# Exploring a minibinder's interface with a tyrosine kinase

The surface this binder covers is mostly helical, a patch where leucine, methionine and aromatic side chains lie among glutamines and charged residues. It belongs to a non-specific protein-tyrosine kinase, and the design facing it was a 63-residue minibinder. All structures and binding effects described here were predicted by computer rather than measured in a laboratory.

Target sequence: MQCEEGTEWLLELLMEVQLQQYFLRIRDDLNVTRLSHFDYVKNEDLEKIGMGRPGQRRLWEAVKRRKAMCKRNNFLTENGQKTS

Starting binder: PSAREVRREMAEFLRKRGYSYESLSAREMLYLLQNPEFVRMLRMLEEAIDREEEEEERRRRQQ

Folding the sequences together gives this model.
């Protein structure tokens, strides 16, 4: 699974939580092209693009989940997954 | 409309165009996001989901 190549990962993340209609606004208006760029995004920004609070909660859960997945994959890579 | 009704409409929209909602790739989704009718259905679905979640939460608190 590719964690930060291009912006396909972002669209995949949004599809998982039914927020794909916000993909272009998040990418283009909020300037999110890497997972860490969500550190600069506030709930106010999400509300301004039209995302309600239930959606905002789902978004942050998905971001947290993907960060954990990418950290786990990096750990496995460093500890031998690529050598097998 | 309910989330179920909107999903049915979206499934029909996709089926007529040779897609299956359950198997859409990110690339296919990106193409569909250029279609304003599809985007409208996505917004309707979000509103229905949010409304249903709020209603369910209210019911639990009243029980």
């Amino acid at each position: 699974m590719q964690c930060e190549e291009g912006t396909e990962w972002l669209l995949e993340l949004l599809m998982e939580v039914q927020l794909q209609q916000y993909f272009l606004r998040i990418r283009d208006d909020l300037n999110v092209t890497r997972l860490s760029h969500f550190d600069y995004v506030k709930n106010e920004d999400l509300e301004k693009i039209g995302m309600g609070r239930p959606g905002q909660r789902r978004l942050w859960e998905a971001v947290k989940r993907r960060k954990a997945m990418c950290k786990r994959n990096n750990f496995l890579t460093e500890n031998g997954q690529k050598t097998s | 409309p309910s989330a179920r009704e909107v999903r049915r409409e979206m499934a029909e929209f996709l089926r007529k165009r040779g897609y299956s909602y359950e198997s859409l790739s990110a690339r296919e989704m990106l193409y569909l996001l250029q279609n304003p009718e599809f985007v409208r259905m996505l917004r309707m679905l979000e509103e229905a989901i949010d409304r249903e979640e709020e209603e369910e939460e209210r019911r639990r608190r009243q029980q």

In the starting model, A26, M29, L30 and L33 on binder helix 2 covered target E8, L11, M15, Q20 and F23. On binder helix 3, L42, E46 and D50 met target Q20, Q21, Y22, P54 and R58. Each mutant was made from, and compared with, the best design at that point, called the parent sequence.

## L42A/E53A

The L42A/E53A mutant was predicted to bind worse. Binder L42 had rested against target Q20 and Q21, whereas alanine reached only Q21, adding a backbone hydrogen bond there. Binder Y21 also lost its hydrogen bond to target Q20. Farther along helix 3, A53 settled against target P54, which the glutamate had only grazed, apparently without compensating.

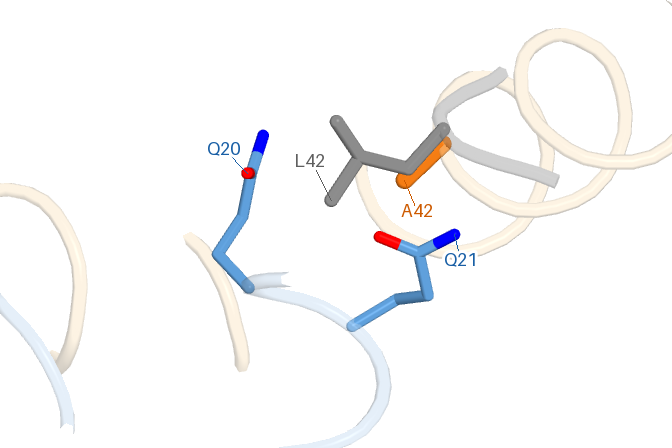
L42A beside target Q20 and Q21, with the old side chain in gray, the new one in orange and target residues in blue. Each close-up shows one of several predicted models, with close polar atoms joined by dashes; the text follows the consensus of the predictions, so the two can differ.

## A26H/L30Q

A26H/L30Q, on helix 2, underperformed in silico. Histidine kept the alanine's contact with target L11 but traded E8 for E12, while glutamine lay against target L11 as well as F23. Putting polar groups on this greasy patch may have been costly, though neither mutation was tested alone.

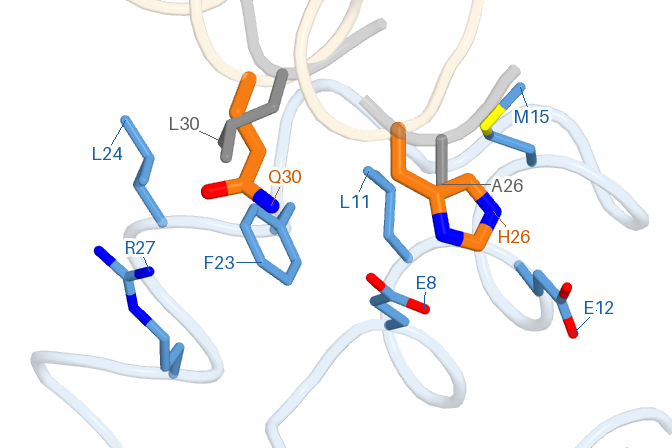
A26H/L30Q with nearby target residues, including E8, L11, E12 and F23.

## S25M/I49E

Predicted binding was essentially unchanged by S25M/I49E, and the parent sequence was kept. Binder loop position 25 only brushed target M15, whether serine or methionine. On helix 3, I49 had no consistent partner, and glutamate scarcely reached target Q18. Both sites seemed peripheral.

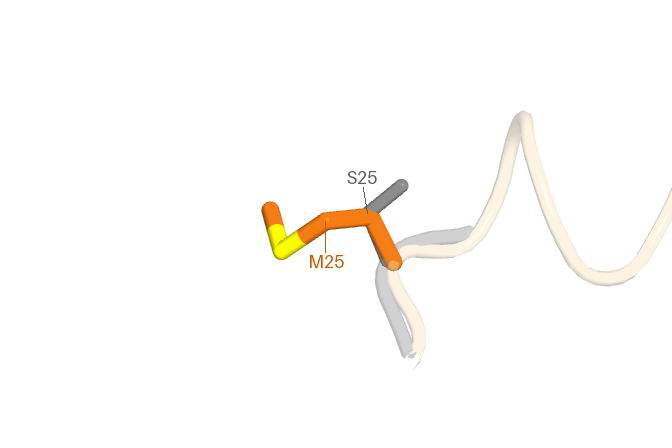
S25M on the binder, with no target residue near enough to draw.

## L42I

With L42I, the modelled interaction got weaker. Isoleucine still sat against target Q20 and Q21, and other contacts even appeared, including a salt bridge from binder E53 to target R58. The contacts do not explain the loss. One possibility is that isoleucine, which branches next to the backbone, suited this helical site less well than leucine.

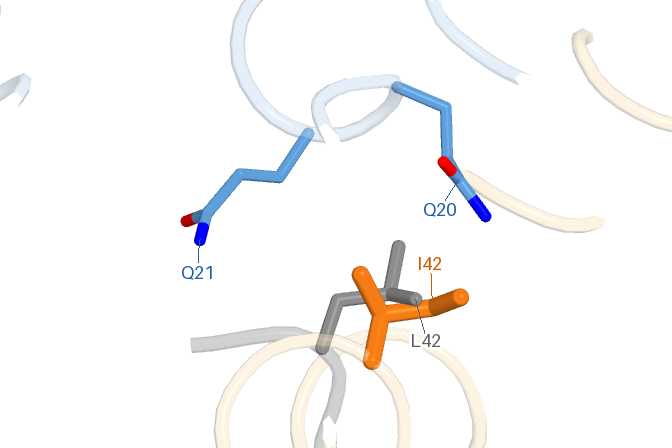
L42I next to target Q20 and Q21.

## Y21T/L42I

Y21T/L42I also reduced predicted binding. From its loop, binder Y21 had hydrogen-bonded to target Q18 and Q20, but the shorter threonine found no lasting partner. Binder I42 stayed against target Q20 and Q21. Since L42I had underperformed alone, the cost of losing the tyrosine remained unclear.

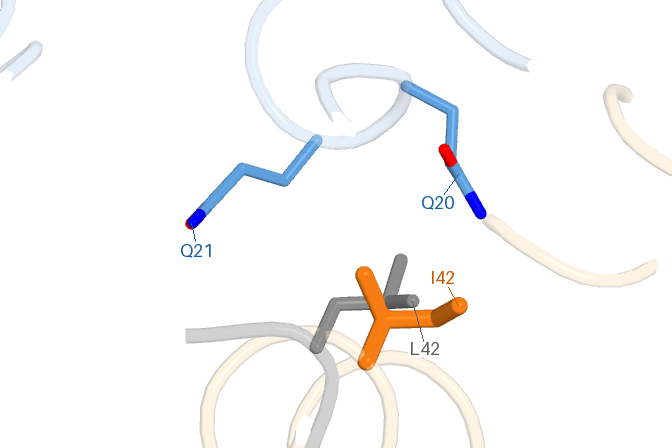
The L42I mutation of Y21T/L42I, with target Q20 and Q21.

## L42K

The L42K mutant was predicted to bind far worse. It could not be placed reliably on the target, so its contacts are unknown. Leucine had supplied a nonpolar surface against target Q20 and Q21, and a charged lysine would plausibly be hard to bury there.

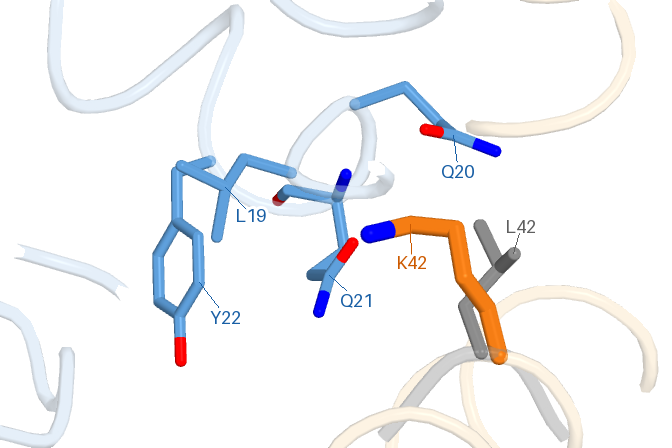
L42K overlaid on the parent sequence's pose, near target L19, Q20, Q21 and Y22.

## L33M/L45F

L33M/L45F left predicted binding about the same and was not adopted. Methionine kept the leucine's contact with target Q20 but lost F23. Phenylalanine reached target Q18, where binder L45 had made no steady contact, while binder L42 slipped off target Q21. Gains and losses may have cancelled.

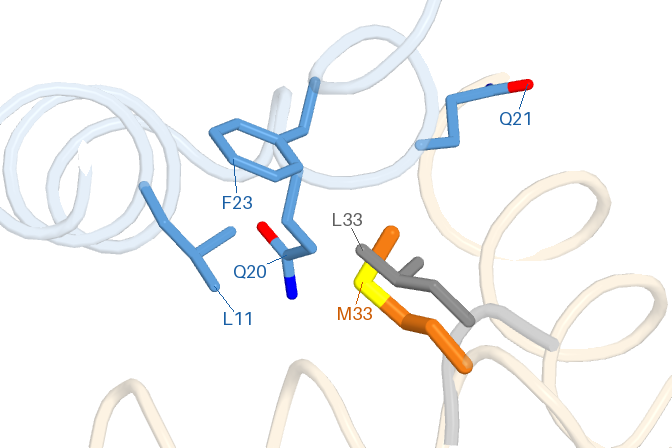
L33M among target L11, Q20, Q21 and F23.

## M29A

M29A improved predicted binding and became the parent sequence. On helix 2, methionine had spanned target L11, M15 and Q20, whereas alanine touched only M15. Binder E53 gained a salt bridge to target R58, and binder Y21 lost its hydrogen bond to target Q20. Why less contact helped is not obvious, but a small, helix-friendly residue may have let the binder settle more comfortably.

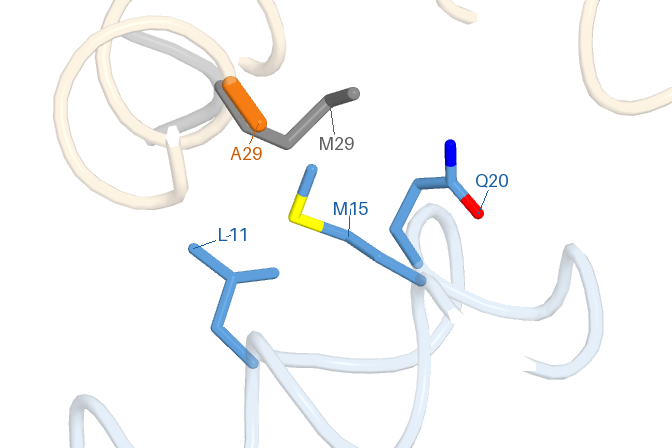
M29A facing target L11, M15 and Q20.

## L24E/L33Y

The modelled interaction became much weaker with L24E/L33Y, and no trustworthy bound arrangement emerged. Binder L24, in a loop, had skimmed target M15, while L33 had leaned on target Q20 and F23. Tyrosine may have been too bulky, or the new charge unwelcome near methionine. The pairing left both explanations open.

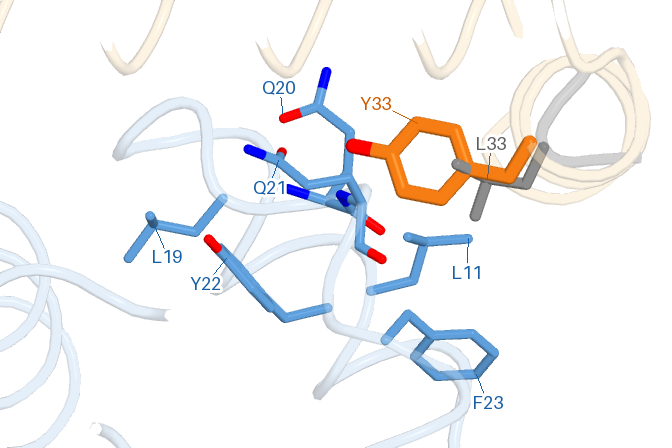
L33Y superimposed on the parent sequence's pose, with target residues including Q20 and F23.

## F38Y/R43Y

F38Y/R43Y outperformed in silico, and both mutations joined M29A in the parent sequence. Binder F38 had lacked a stable target contact, but tyrosine, with its added hydroxyl, hydrogen-bonded to target Q20. Binder R43 had held a positive charge near target R25, and its replacement lay against target Q21 and Y22.

These helix 3 changes plausibly added a polar anchor and exchanged repulsion for aromatic packing, although binder L33 lost touch with target Q20. Neither mutation could be credited separately.

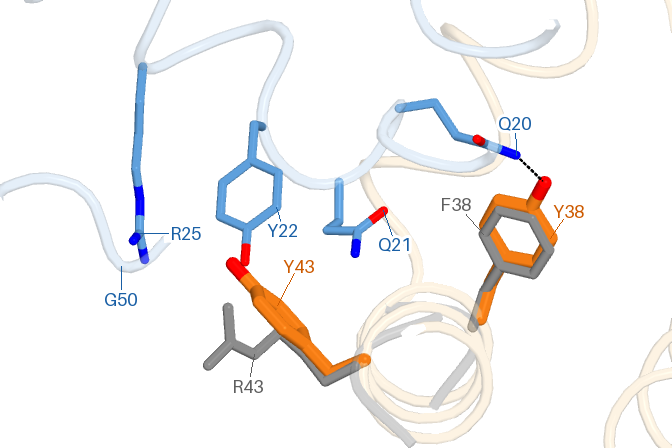
F38Y/R43Y with target residues including Q20, Q21, Y22 and R25.

## I49L

I49L made no real difference to predicted binding and was not carried forward. Isoleucine had made glancing contact with target Q18 and R58, and leucine merely grazed Q18. Side-chain branching seemed to matter little at this edge of the interface.

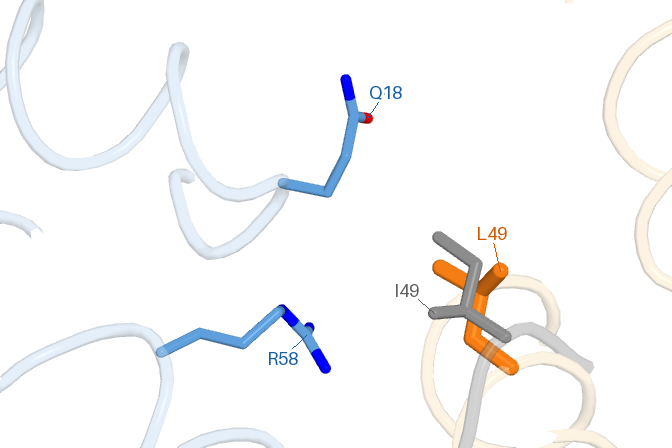
I49L near target Q18 and R58.

## L42M/E46P

Predicted binding fell sharply with L42M/E46P, which gave no dependable model of the complex. In the parent sequence, binder L42 had rested on target Q20 and Q21, and E46 had hydrogen-bonded to target Q21 and Y22. Proline cannot replace those bonds and probably distorted helix 3, though methionine may have contributed too.

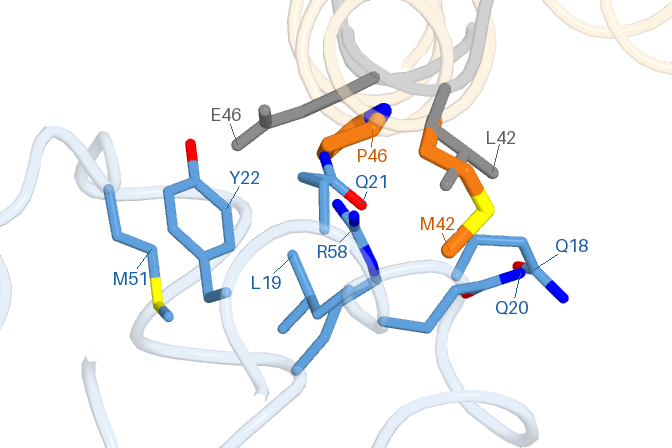
L42M/E46P laid onto the parent sequence's pose, around target Q20, Q21 and Y22.

## L45A

The L45A mutant was predicted to bind about as well as the parent sequence, which stayed in place. Trimming this helix 3 leucine removed only a faint contact with target Q18, suggesting that it had contributed little.

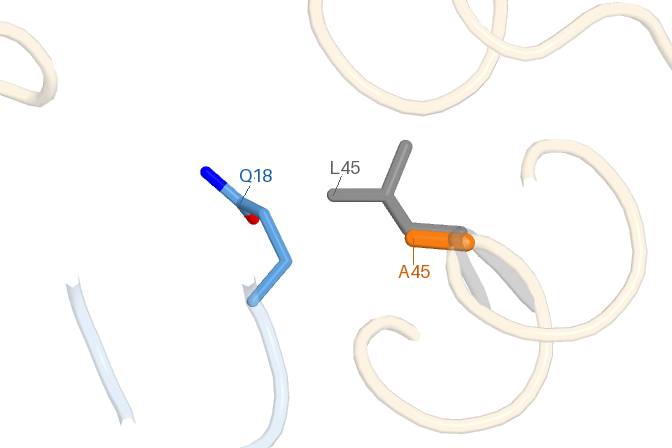
L45A alongside target Q18.

## L33S/I49H

L33S/I49H underperformed by a wide margin in silico, and its position on the target was uncertain. Binder L33 had nestled against target F23, while I49 had only skirted target Q18 and R58. A small polar serine is a poor substitute for leucine against an aromatic ring, making it the likelier cause, but histidine could not be excluded.

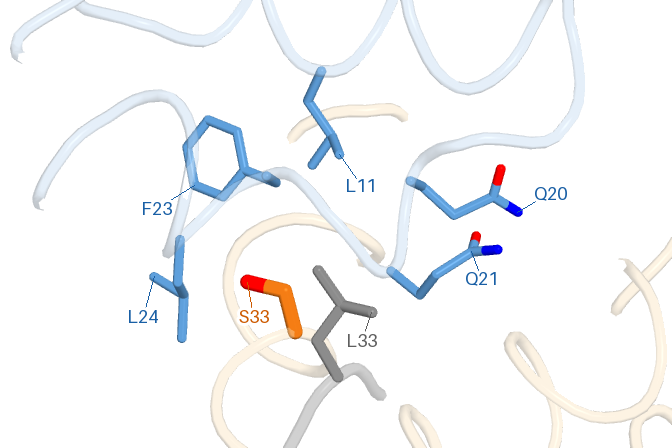
L33S with target residues including L11, Q20 and F23.

## L33A

L33A alone greatly reduced predicted binding. Alanine no longer reached target F23 or any other steady partner. Binder L30 also lost contact with target L11, and binder Y38 lost its hydrogen bond to target Q20. The leucine's nonpolar bulk therefore appeared to help seat both helices.

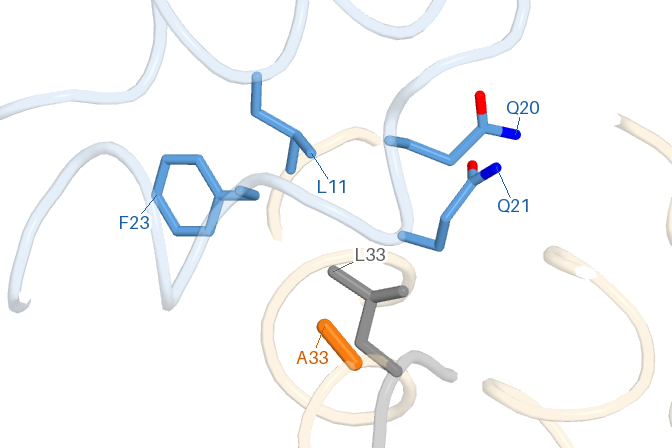
L33A opposite target L11, Q20, Q21 and F23.

## L42V/E46Q

With L42V/E46Q, the modelled interaction got far weaker. Valine retained the leucine's contacts with target Q20 and Q21. Glutamine kept the glutamate's hydrogen bond to target Q21 but neither bonded to nor lay against Y22. A neutral amide may be a poorer partner for that tyrosine, and valine branches early, as isoleucine does, so both could have hurt.

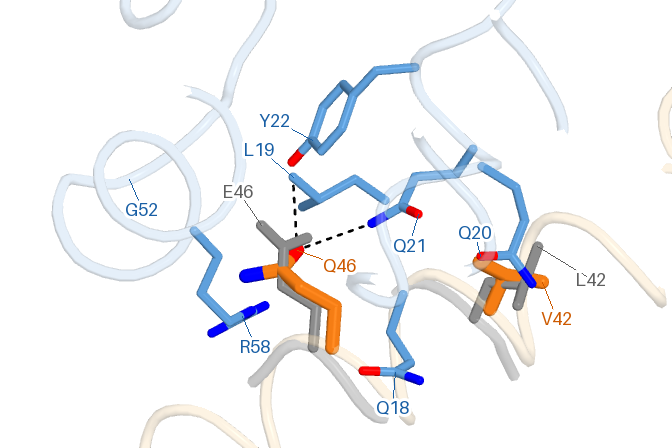
L42V/E46Q with target residues including Q20, Q21 and Y22.

## E46W

The E46W mutant was predicted to bind much worse. Tryptophan found new packing against target L19, P54 and G55 but gave up the hydrogen bonds to target Q21 and Y22. Extra nonpolar surface apparently could not replace the glutamate's well-matched polar contacts.

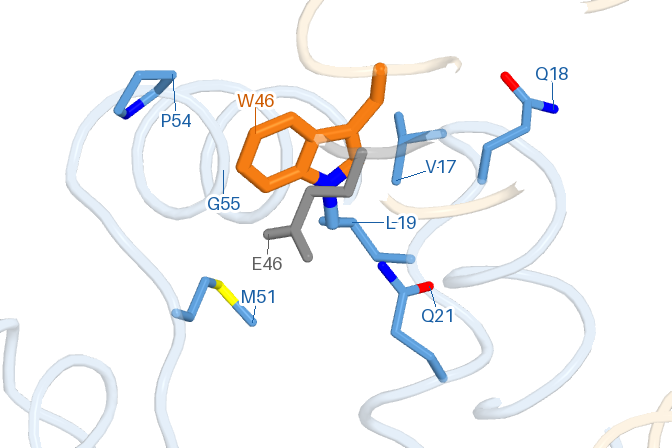
E46W amid target residues including L19, Q21, P54 and G55.

## D50Q

D50Q reduced predicted binding. The helix 3 aspartate had sat against target P54, whereas glutamine made no persistent contact. Losing a negative charge near target R58 may also have mattered, since D50 had formed a salt bridge with it in the starting model.

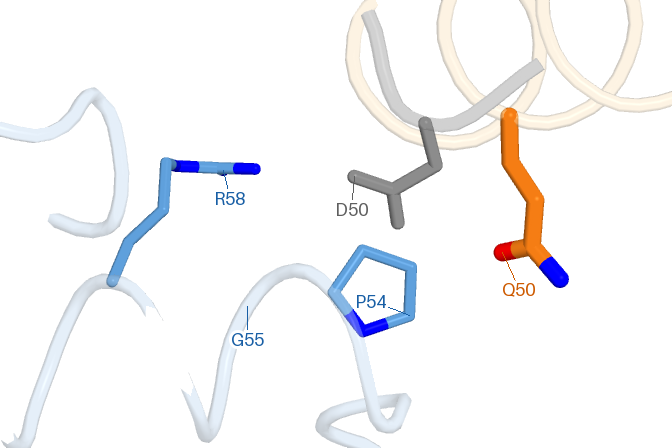
D50Q beside target P54, G55 and R58.

## What this target wants from a binder

The best design was M29A/F38Y/R43Y, which was predicted to bind far better than the starting binder.

Final sequence: PSAREVRREMAEFLRKRGYSYESLSAREALYLLQNPEYVRMLYMLEEAIDREEEEEERRRRQQ

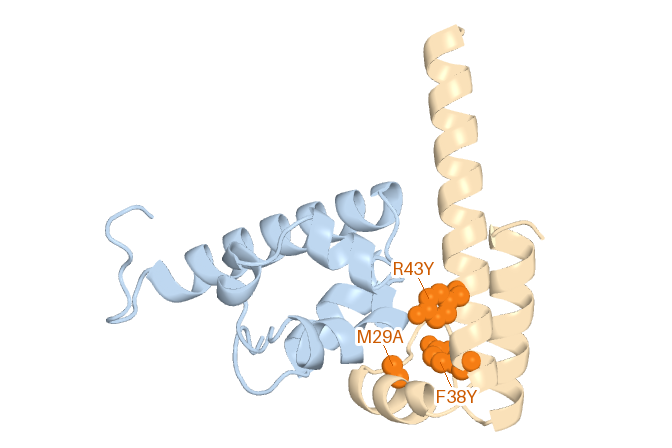
The whole final complex, with the target in pale blue, the binder in pale orange and the M29A, F38Y and R43Y side chains as orange spheres.

On binder helix 2, the predictions favored a nonpolar face against target L11, M15 and F23, with small alanines at 26 and 29 and leucines at 30 and 33. Position 33 appeared to need a medium-sized hydrophobic residue: methionine was tolerated alongside L45F, but alanine was very costly.

On helix 3, they favored a close match to target Q20, Q21 and Y22. That meant leucine at 42, a hydrogen-bonding glutamate at 46 and the tyrosine pair at 38 and 43, with aspartate at 50 beside target P54. Binder positions 25, 45 and 49 accepted some substitutions without predicted gain.

The models argued against early branching or positive charge at binder position 42, replacing the glutamate at 46 and shrinking 33. Paired mutations also cast doubt on polar residues along the helix 2 face, proline within helix 3 and a positive charge beside target R25.